# Mutating a minibinder against a NifU family protein

The binder covers a largely helical surface of its target, a NifU family protein from Bacteroidota. Methionines, threonines and small residues make up much of this patch, with charged side chains among them. The 93-residue minibinder meets it with its first and third helices.

Target sequence: MPTTLSDTAKREILERVERALDGIRPHLAADGGDVEVVDLTPEGLLKVRWLGNCQSCHMTAITMKAGIEQVILGKVPEVTAVEAVN

Starting binder sequence: SHGYFKNPFMSQEDKKELFFLILYIAFKAIEKSAAKDELIPDEAWEEVENILEDAREEFKNDKRMMRKIKMLKDASIEFRKEYEARMAKILNQ

A model of the two together, with the target as the first chain:
């Protein structure tokens, strides 16, 4: 009996997401920040949580969000959108 | 053009990643200085404007990038206005 998405397939996609994020995590860590993967829906929506210490850094935060989205959409084609759960 | 995205050996995807990285660095410097109520030199604002100008030309056929560039430009304009208003209050004491 076929399934639409196996646990193995989801795990493989999320591994590629983590590798894509690892390329930018050193830049986030320099500001005390990180990004946490929360979920991947069957429709390809990646849910993330921004972890960080600069509440007043609005331009920096939206640039980071837009950049992370661009990287993930460019490297992990199964992901169709990125949403912050914060 | 200011040459930010003219490397012929970079793919379009690499140029997009570069755009977000250099803009992130420029905004971080501005916001850190603003948080300390420091004067931000004109060159810092010019760097942001030049990055955005070059990006608009380089990615003009990419609707998703153009929306992100507009959002980031609008955010920088609003931030600068708020920063200048705050600094005017500080200097008027």
């Amino acid at each position: 009996m076929p399934t639409t998405l196996s646990d193995t397939a989801k795990r493989e996609i999320l591994e590629r997401v983590e590798r894509a994020l690892d390329g930018i995590r050193p830049h986030l860590a320099a500001d005390g920040g990180d990004v946490e993967v929360v979920d991947l829906t069957p429709e390809g929506l990646l849910k993330v949580r921004w972890l960080g210490n600069c509440q007043s850094c609005h331009m920096t935060a939206i640039t980071m969000k837009a950049g992370i989205e661009q990287v993930i959409l460019g490297k992990v084609p199964e992901v169709t959108a990125v949403e912050a759960v914060n | 053009s200011h040459g930010y995205f003219k490397n012929p050996f970079m793919s379009q995807e690499d140029k997009k990643e570069l755009f977000f990285l250099i803009l992130y660095i420029a905004f971080k410097a501005i916001e850190k200085s603003a948080a300390k109520d420091e004067l931000i030199p004109d060159e810092a604002w010019e760097e942001v404007e030049n990055i955005l100008e070059d990006a608009r030309e380089e990615f003009k056929n990419d609707k998703r990038m153009m929306r992100k560039i507009k959002m980031l430009k609008d955010a920088s304009i609003e931030f600068r206005k708020e920063y200048e208003a705050r600094m005017a209050k500080i200097l008027n004491q």

None of these binders has been made or tested; their structures and binding effects are all predictions. Each mutant is built on and compared with the baseline, the best design so far.

## 1. F20P

Binder Phe20, in helix 1, rests against target Ala66, Gly67 and Gln70. According to the prediction, F20P makes the binder far worse at holding the target, so the baseline stands.

No reliable bound structure emerges. Proline removes the aromatic ring and lacks the amide hydrogen that a helix needs, so both packing and helix geometry probably suffer.

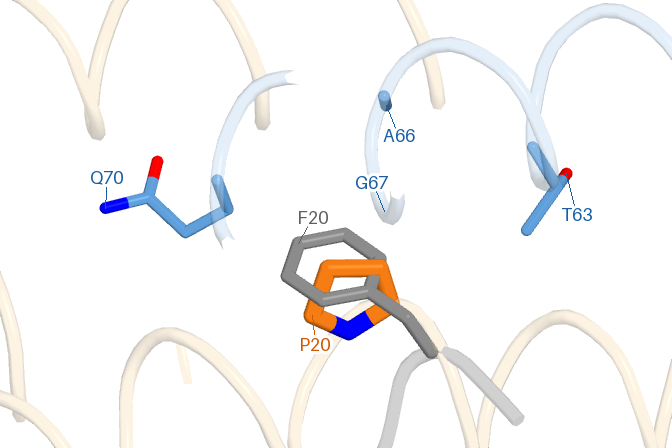
F20P beside target Thr63, Ala66, Gly67 and Gln70, with the old side chain gray, the new one orange and target residues blue. Here and below, any dashes link polar atoms that lie close in one sampled model; the description keeps to bonds found in a majority of the models.

## 2. E31R and R64I

Binder Glu31 hydrogen-bonds to the target backbone at His58, Met59 and Thr60, and to the Thr60 side chain. Binder Arg64, in helix 3, touches target Leu73. Adding E31R and R64I should make predicted binding much weaker, and neither is kept.

The mutant cannot be placed with confidence. A carboxylate suits a run of backbone NH groups, whereas arginine is itself a hydrogen-bond donor. That mismatch is a plausible cause, though R64I may contribute.

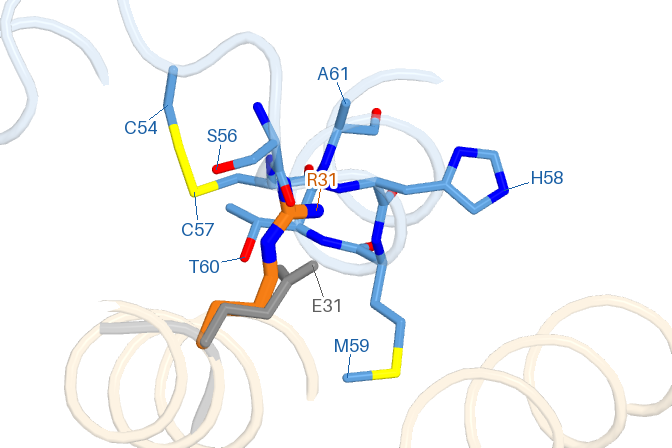
E31R overlaid on the baseline pose, near target Cys57, His58, Met59 and Thr60.

## 3. I25H and A75N

Binder Ile25, in helix 1, has no lasting target contact, and Ala75, in helix 3, only grazes target Met59 and Ile62. I25H with A75N is a predicted gain for binding, and this mutant becomes the baseline.

His25 still has no steady partner, but Asn75 settles against both target residues. Binder Met71 also reaches target Ile62, while binder Lys68 loses its hydrogen bond to the backbone of target Ala66. The longer side chain at 75 may fill space that alanine leaves open, but the credit belongs to the pair.

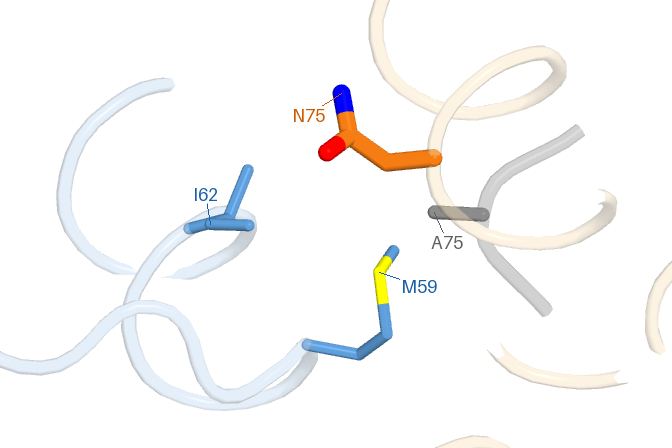
A75N beside target Met59 and Ile62.

## 4. Y24K and E31F

In helix 1, binder Tyr24 hydrogen-bonds to target Asp31 and lies against Thr60 and Met64, while binder Glu31 bonds to target Met59 and Thr60. In the prediction, Y24K with E31F leaves the binder much less able to hold the target. The baseline is unchanged.

No dependable complex is found. Lysine lacks the flat packing face of tyrosine, and a phenyl ring cannot replace glutamate's hydrogen bonds, so either mutation could be responsible.

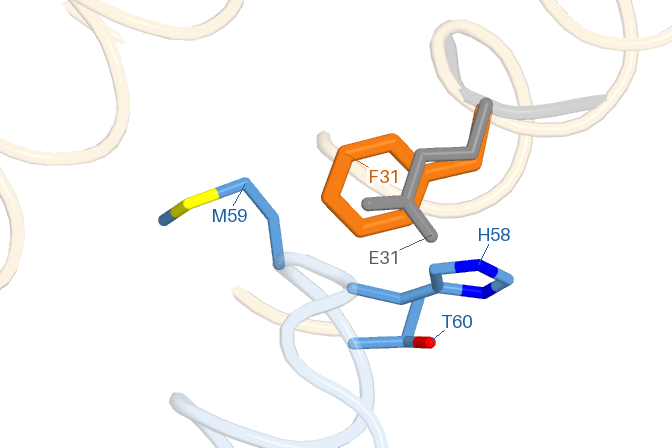
E31F overlaid on the baseline pose, near target His58, Met59 and Thr60.

## 5. L72R

Binder Leu72, in helix 3, sits against target Ile62 and Thr63. Adding L72R is expected to make binding far weaker, so leucine stays.

The bound arrangement becomes uncertain. Arginine probably forces a long, charged side chain into a spot suited to compact nonpolar packing.

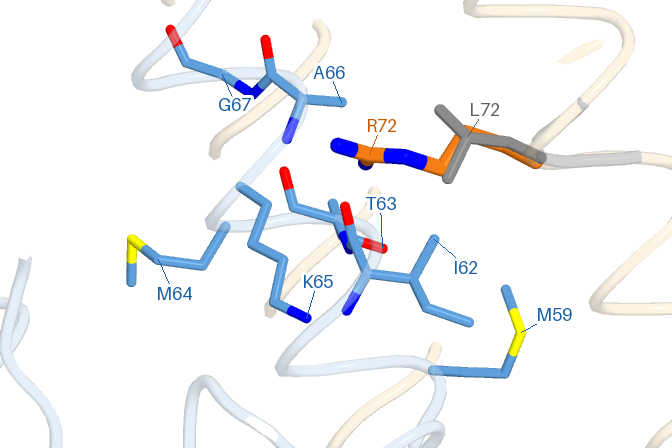
L72R overlaid on the baseline pose, near target Met59, Ile62, Thr63 and Ala66.

## 6. Y24N

Binder Tyr24, which contacts target Asp31, Thr60 and Met64, now changes alone. Y24N is a large predicted loss for binding and is discarded.

There is no trustworthy structure to inspect. Asparagine can form hydrogen bonds, but it is probably too short to span these target residues as the phenol ring does.

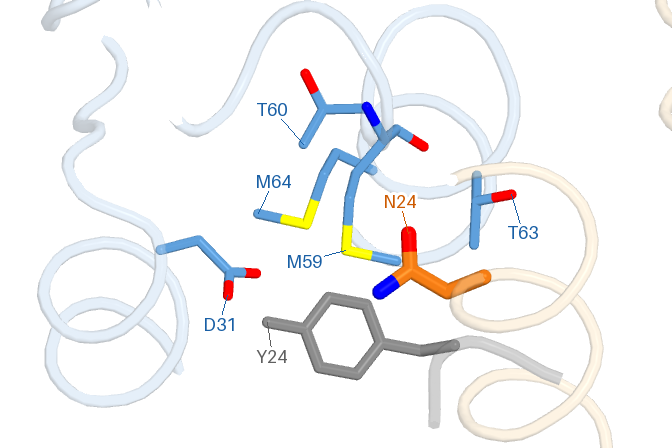
Y24N among target Asp31, Thr60, Thr63 and Met64.

## 7. K28L

Binder Lys28, in helix 1, forms a salt bridge with target Asp31 and touches Thr60. According to the prediction, K28L makes the binder better at holding the target, and it joins the baseline.

The new leucine packs against both residues, and its backbone hydrogen-bonds to target Thr60. Binder Lys68 regains its bond to target Ala66, while binder Arg64 leaves target Leu73. A salt bridge must repay the cost of stripping water from its charges, so nonpolar packing may be the better bargain here.

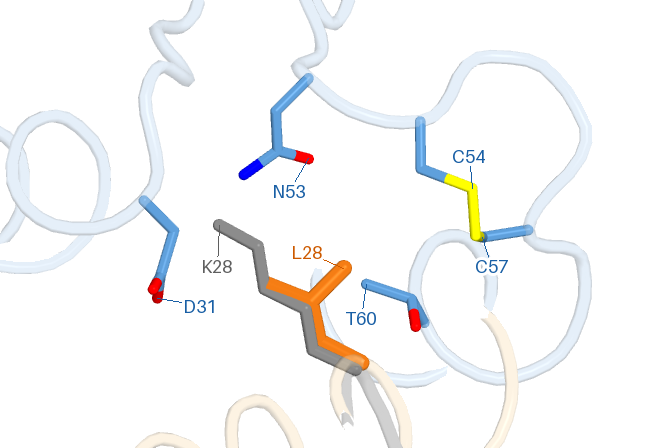
K28L near target Asp31, Cys57 and Thr60, with the previous binder overlaid on the new pose.

## 8. E31W and N75Y

Binder Glu31 contacts the target from Cys57 to Thr60, and binder Asn75 lies against target Met59 and Ile62. Adding E31W and N75Y should greatly weaken modelled binding, so both are dropped.

The mutant finds no convincing position on the target. Tryptophan cannot accept the hydrogen bonds that glutamate does and may crowd the site. The effect of N75Y cannot be separated out.

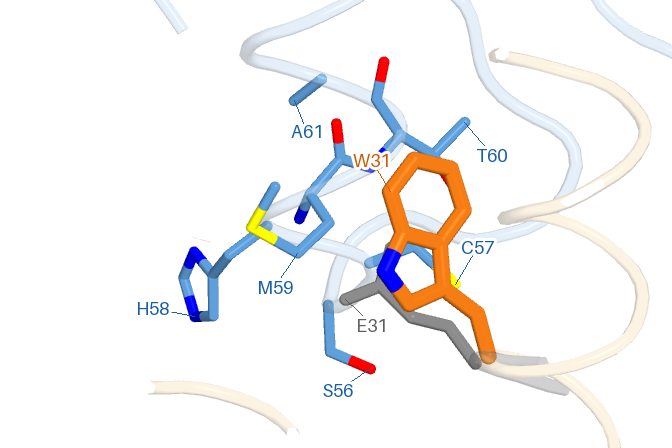
E31W overlaid on the baseline pose, beside target Ser56 through Ala61.

## 9. L28H and E31M

Binder Leu28 touches target Asp31 and Thr60, one helical turn from the hydrogen bonds of binder Glu31. L28H with E31M is a heavy computed loss for binding, and the baseline holds.

The new contacts cannot be read reliably. Histidine puts a polar ring in place of leucine, and methionine offers length without a carboxylate. Both could disturb the fit around target Thr60.

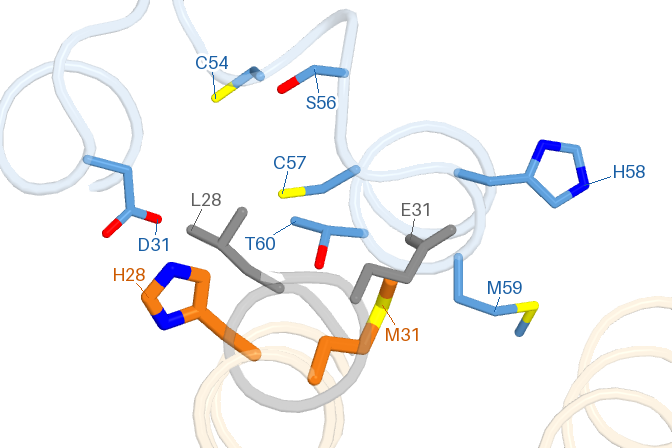
L28H and E31M near target Asp31, His58, Met59 and Thr60.

## 10. S76Y

Binder Ser76, in helix 3, just brushes target Met59. In the prediction, S76Y makes the binder about as good at holding the target as before, so serine is retained.

Tyrosine also makes only a glancing contact with that methionine. The position seems too peripheral for extra bulk to matter.

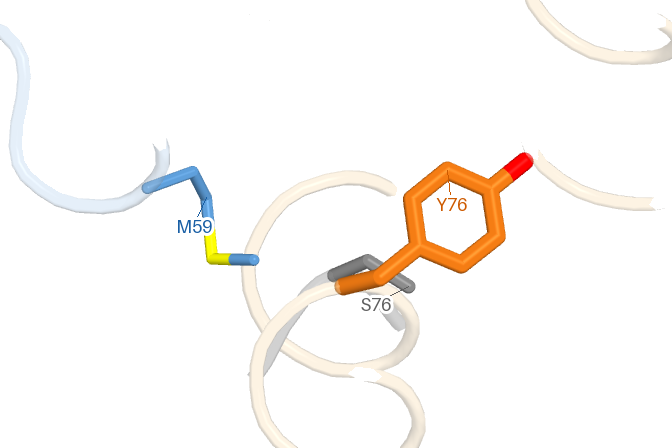
S76Y beside target Met59.

## 11. E31Q and L72N

Binder Glu31 bonds to the target from His58 to Thr60, and binder Leu72 covers target Ile62 and Thr63. Adding E31Q and L72N is expected to weaken binding sharply. Neither is carried forward.

No well-defined complex results. Glutamine keeps the shape of glutamate without its charge, while asparagine keeps roughly the size of leucine but is polar. Similar shape is apparently insufficient at one or both positions.

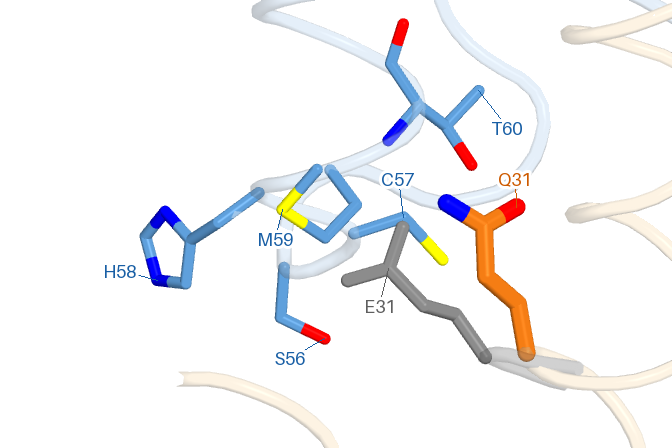
E31Q overlaid on the baseline pose, beside target Ser56 through Thr60.

## 12. F20Q and L72T

Binder Phe20 covers target Ala66, Gly67 and Gln70, and binder Leu72 meets Ile62 and Thr63 nearby on the target. F20Q with L72T is a major predicted loss for binding, and the baseline remains.

The binder's placement is unresolved. Both mutations swap a hydrophobic side chain for a smaller, more polar one, which probably erodes packing from both helices.

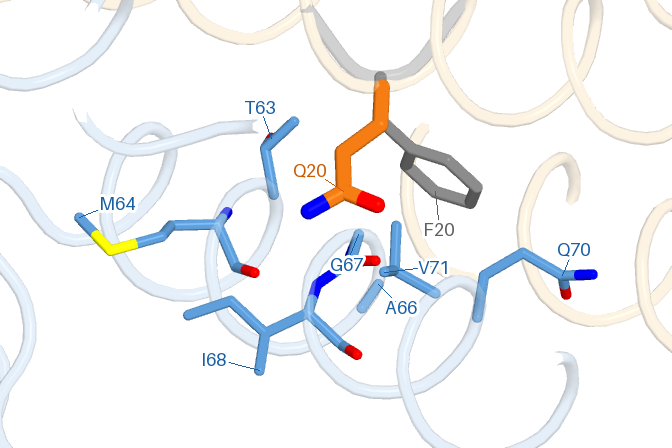
F20Q overlaid on the baseline pose, near target Ala66, Gly67, Gln70 and Val71.

## 13. Y24W

In the current baseline, binder Tyr24 nestles against target Leu28, Thr60 and Met64. According to the prediction, Y24W makes the binder worse at holding the target, so tyrosine stays.

Trp24 contacts target Thr60, Thr63 and Met64. Elsewhere, binder Glu17 loses its salt bridge to target Lys75, and binder Leu21 and Leu28 part from target His27 and Asp31, respectively. The larger ring seems to preserve local packing at the expense of the fit along helix 1.

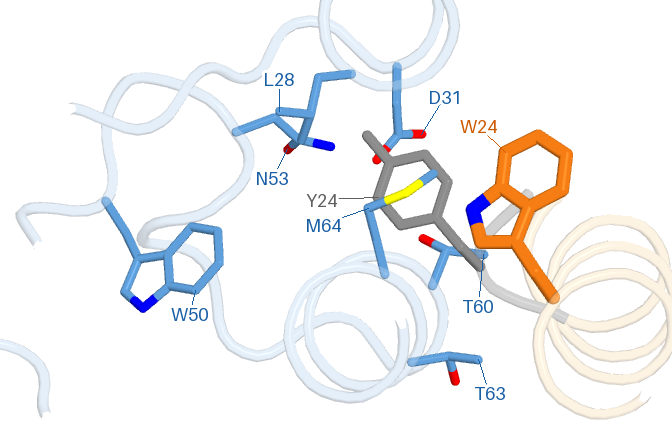
Y24W among target Leu28, Asp31, Thr60, Thr63 and Met64.

## 14. M65L and N75W

In helix 3, binder Met65 touches target Gln70, and binder Asn75 touches target Met59 and Ile62. Adding M65L and N75W should leave predicted binding about the same, and the baseline is kept.

Leu65 has no steady target contact, while Trp75 keeps both of asparagine's partners. Some contacts appear, including binder Tyr24 with target Trp50, and others vanish, including binder Leu72 with target Ile62. These changes may cancel out. Position 75 appears to tolerate a large ring, at least alongside M65L.

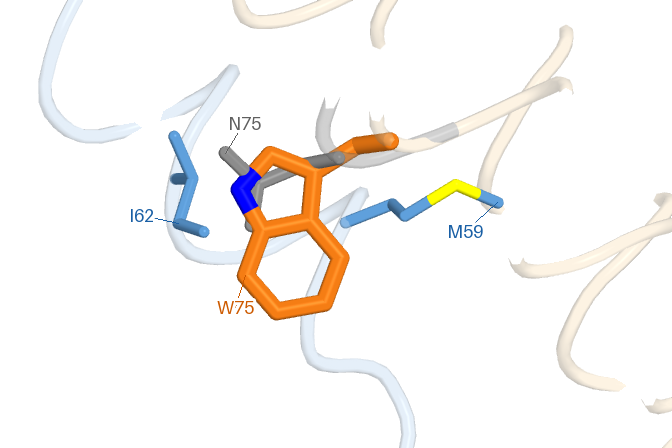
N75W beside target Met59 and Ile62.

## 15. L21I and K68Y

Binder Leu21, in helix 1, touches target His27. Binder Lys68, in helix 3, forms a salt bridge with target Glu69 and hydrogen-bonds to the backbone of Ala66. L21I with K68Y is a computed gain for binding, and both enter the baseline.

Ile21 keeps the histidine contact, while Tyr68 lies against target Ala66 and Gln70 and hydrogen-bonds to Glu69. Binder Glu13 now reaches target Gly74, and binder Tyr24 touches target His27 and bonds to its backbone. Binder Leu28 loses its hydrogen bond to target Thr60, and binder Glu31 its contact with target Cys57. Tyrosine may help by adding packing while keeping a polar link, although L21I could share the credit.

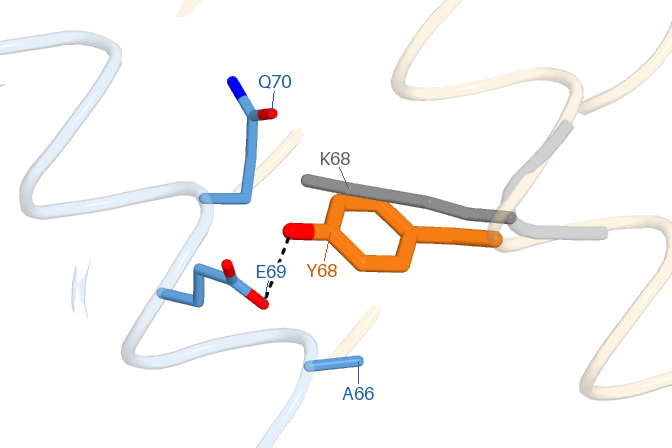
K68Y beside target Ala66, Glu69 and Gln70.

## 16. E17D and E31V

Binder Glu17, in helix 1, touches target Val71 and pairs with Lys75, while binder Glu31 hydrogen-bonds to target Met59 and Thr60. In the prediction, E17D with E31V makes the binder far worse at holding the target. Both are set aside.

Asp17 keeps the salt bridge but loses the valine contact. Val31 touches target Thr60 with none of the former hydrogen bonds. Their loss is the likelier cause, though the shorter acid may add to it.

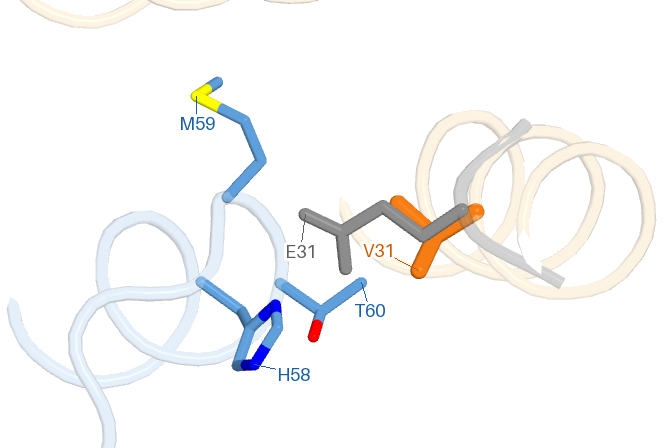
E31V beside target His58, Met59 and Thr60.

## 17. E13S and N75D

Binder Glu13, in helix 1, rests on target Gly74, and binder Asn75 on target Met59. Adding E13S and N75D is expected to make binding weaker, so the baseline stands.

Ser13 makes no lasting contact, and Asp75 trades the methionine packing for a hydrogen bond to target His58. Binder Arg64 also loses a hydrogen bond to target Gln70. Lost packing at either mutated position may outweigh the new bond.

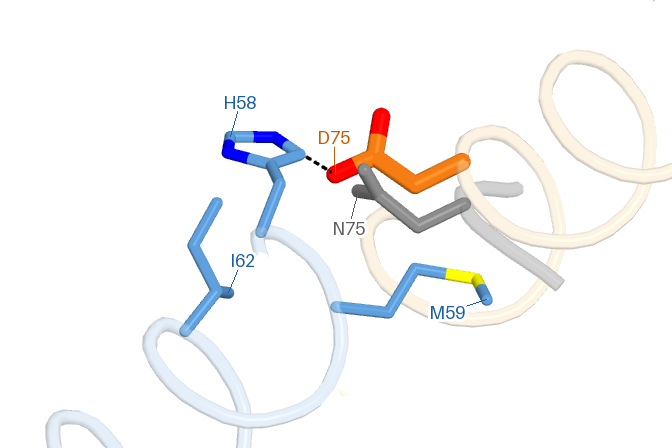
N75D beside target His58, Met59 and Ile62.

## 18. F20S

Binder Phe20 spans target Ala66, Gly67 and Gln70. F20S is a large predicted loss for binding and is not kept.

Of those residues, serine touches only Gly67. Some contacts form elsewhere, but binder Tyr68 loses its bond to target Glu69, and binder Lys16 and Asn75 lose their packing. The target's small alanine and glycine probably leave a hollow that a phenyl ring fills and serine cannot.

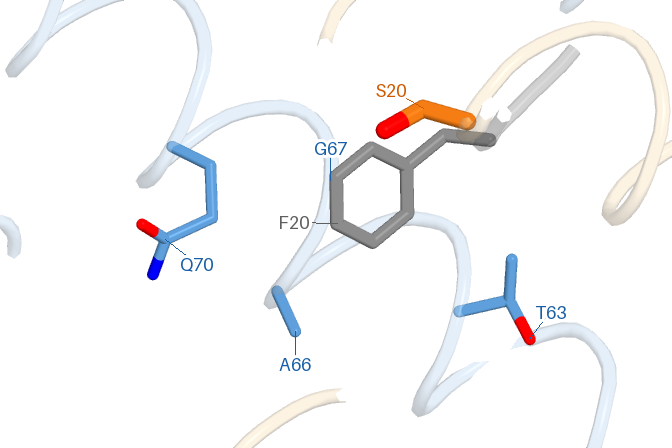
F20S beside target Thr63, Ala66, Gly67 and Gln70.

## What the target wants from a binder

The best design is mutant 15, which carries L21I, I25H, K28L, K68Y and A75N. It is predicted to bind far better than the starting design, with a confidently modelled interface.

Final binder sequence: SHGYFKNPFMSQEDKKELFFIILYHAFLAIEKSAAKDELIPDEAWEEVENILEDAREEFKNDKRMMRYIKMLKDNSIEFRKEYEARMAKILNQ

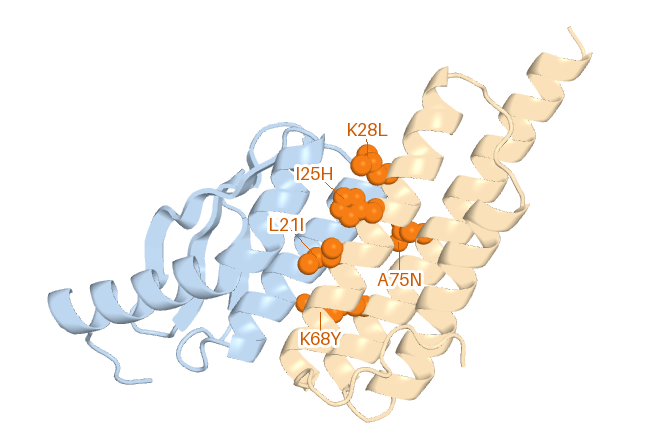
The final complex, with the target pale blue, the binder pale orange and side chains that differ from the start as orange spheres.

The predictions favor a core of aromatic and nonpolar binder residues: Phe20 over target Ala66 and Gly67, Tyr24 against target His27, Thr60 and Met64, and Leu72 on target Ile62 and Thr63. Single mutations support each choice. They also appear to favor glutamate at binder position 31, accepting hydrogen bonds from target Met59 and Thr60. Every mutant lacking it fares far worse, although each carries a second mutation.

Around this core, modelled binding prefers leucine to lysine at binder position 28. Binder Tyr68 and Asn75 also add packing, but their gains come in company with Ile21 and His25, which both contact target His27 in the final design. Tyrosine at 76 brings no evident benefit.

The changes to avoid, by these predictions, are proline or a small polar residue at 20, asparagine or the oversized tryptophan at 24, arginine at 72, and removal of the carboxylate at 31.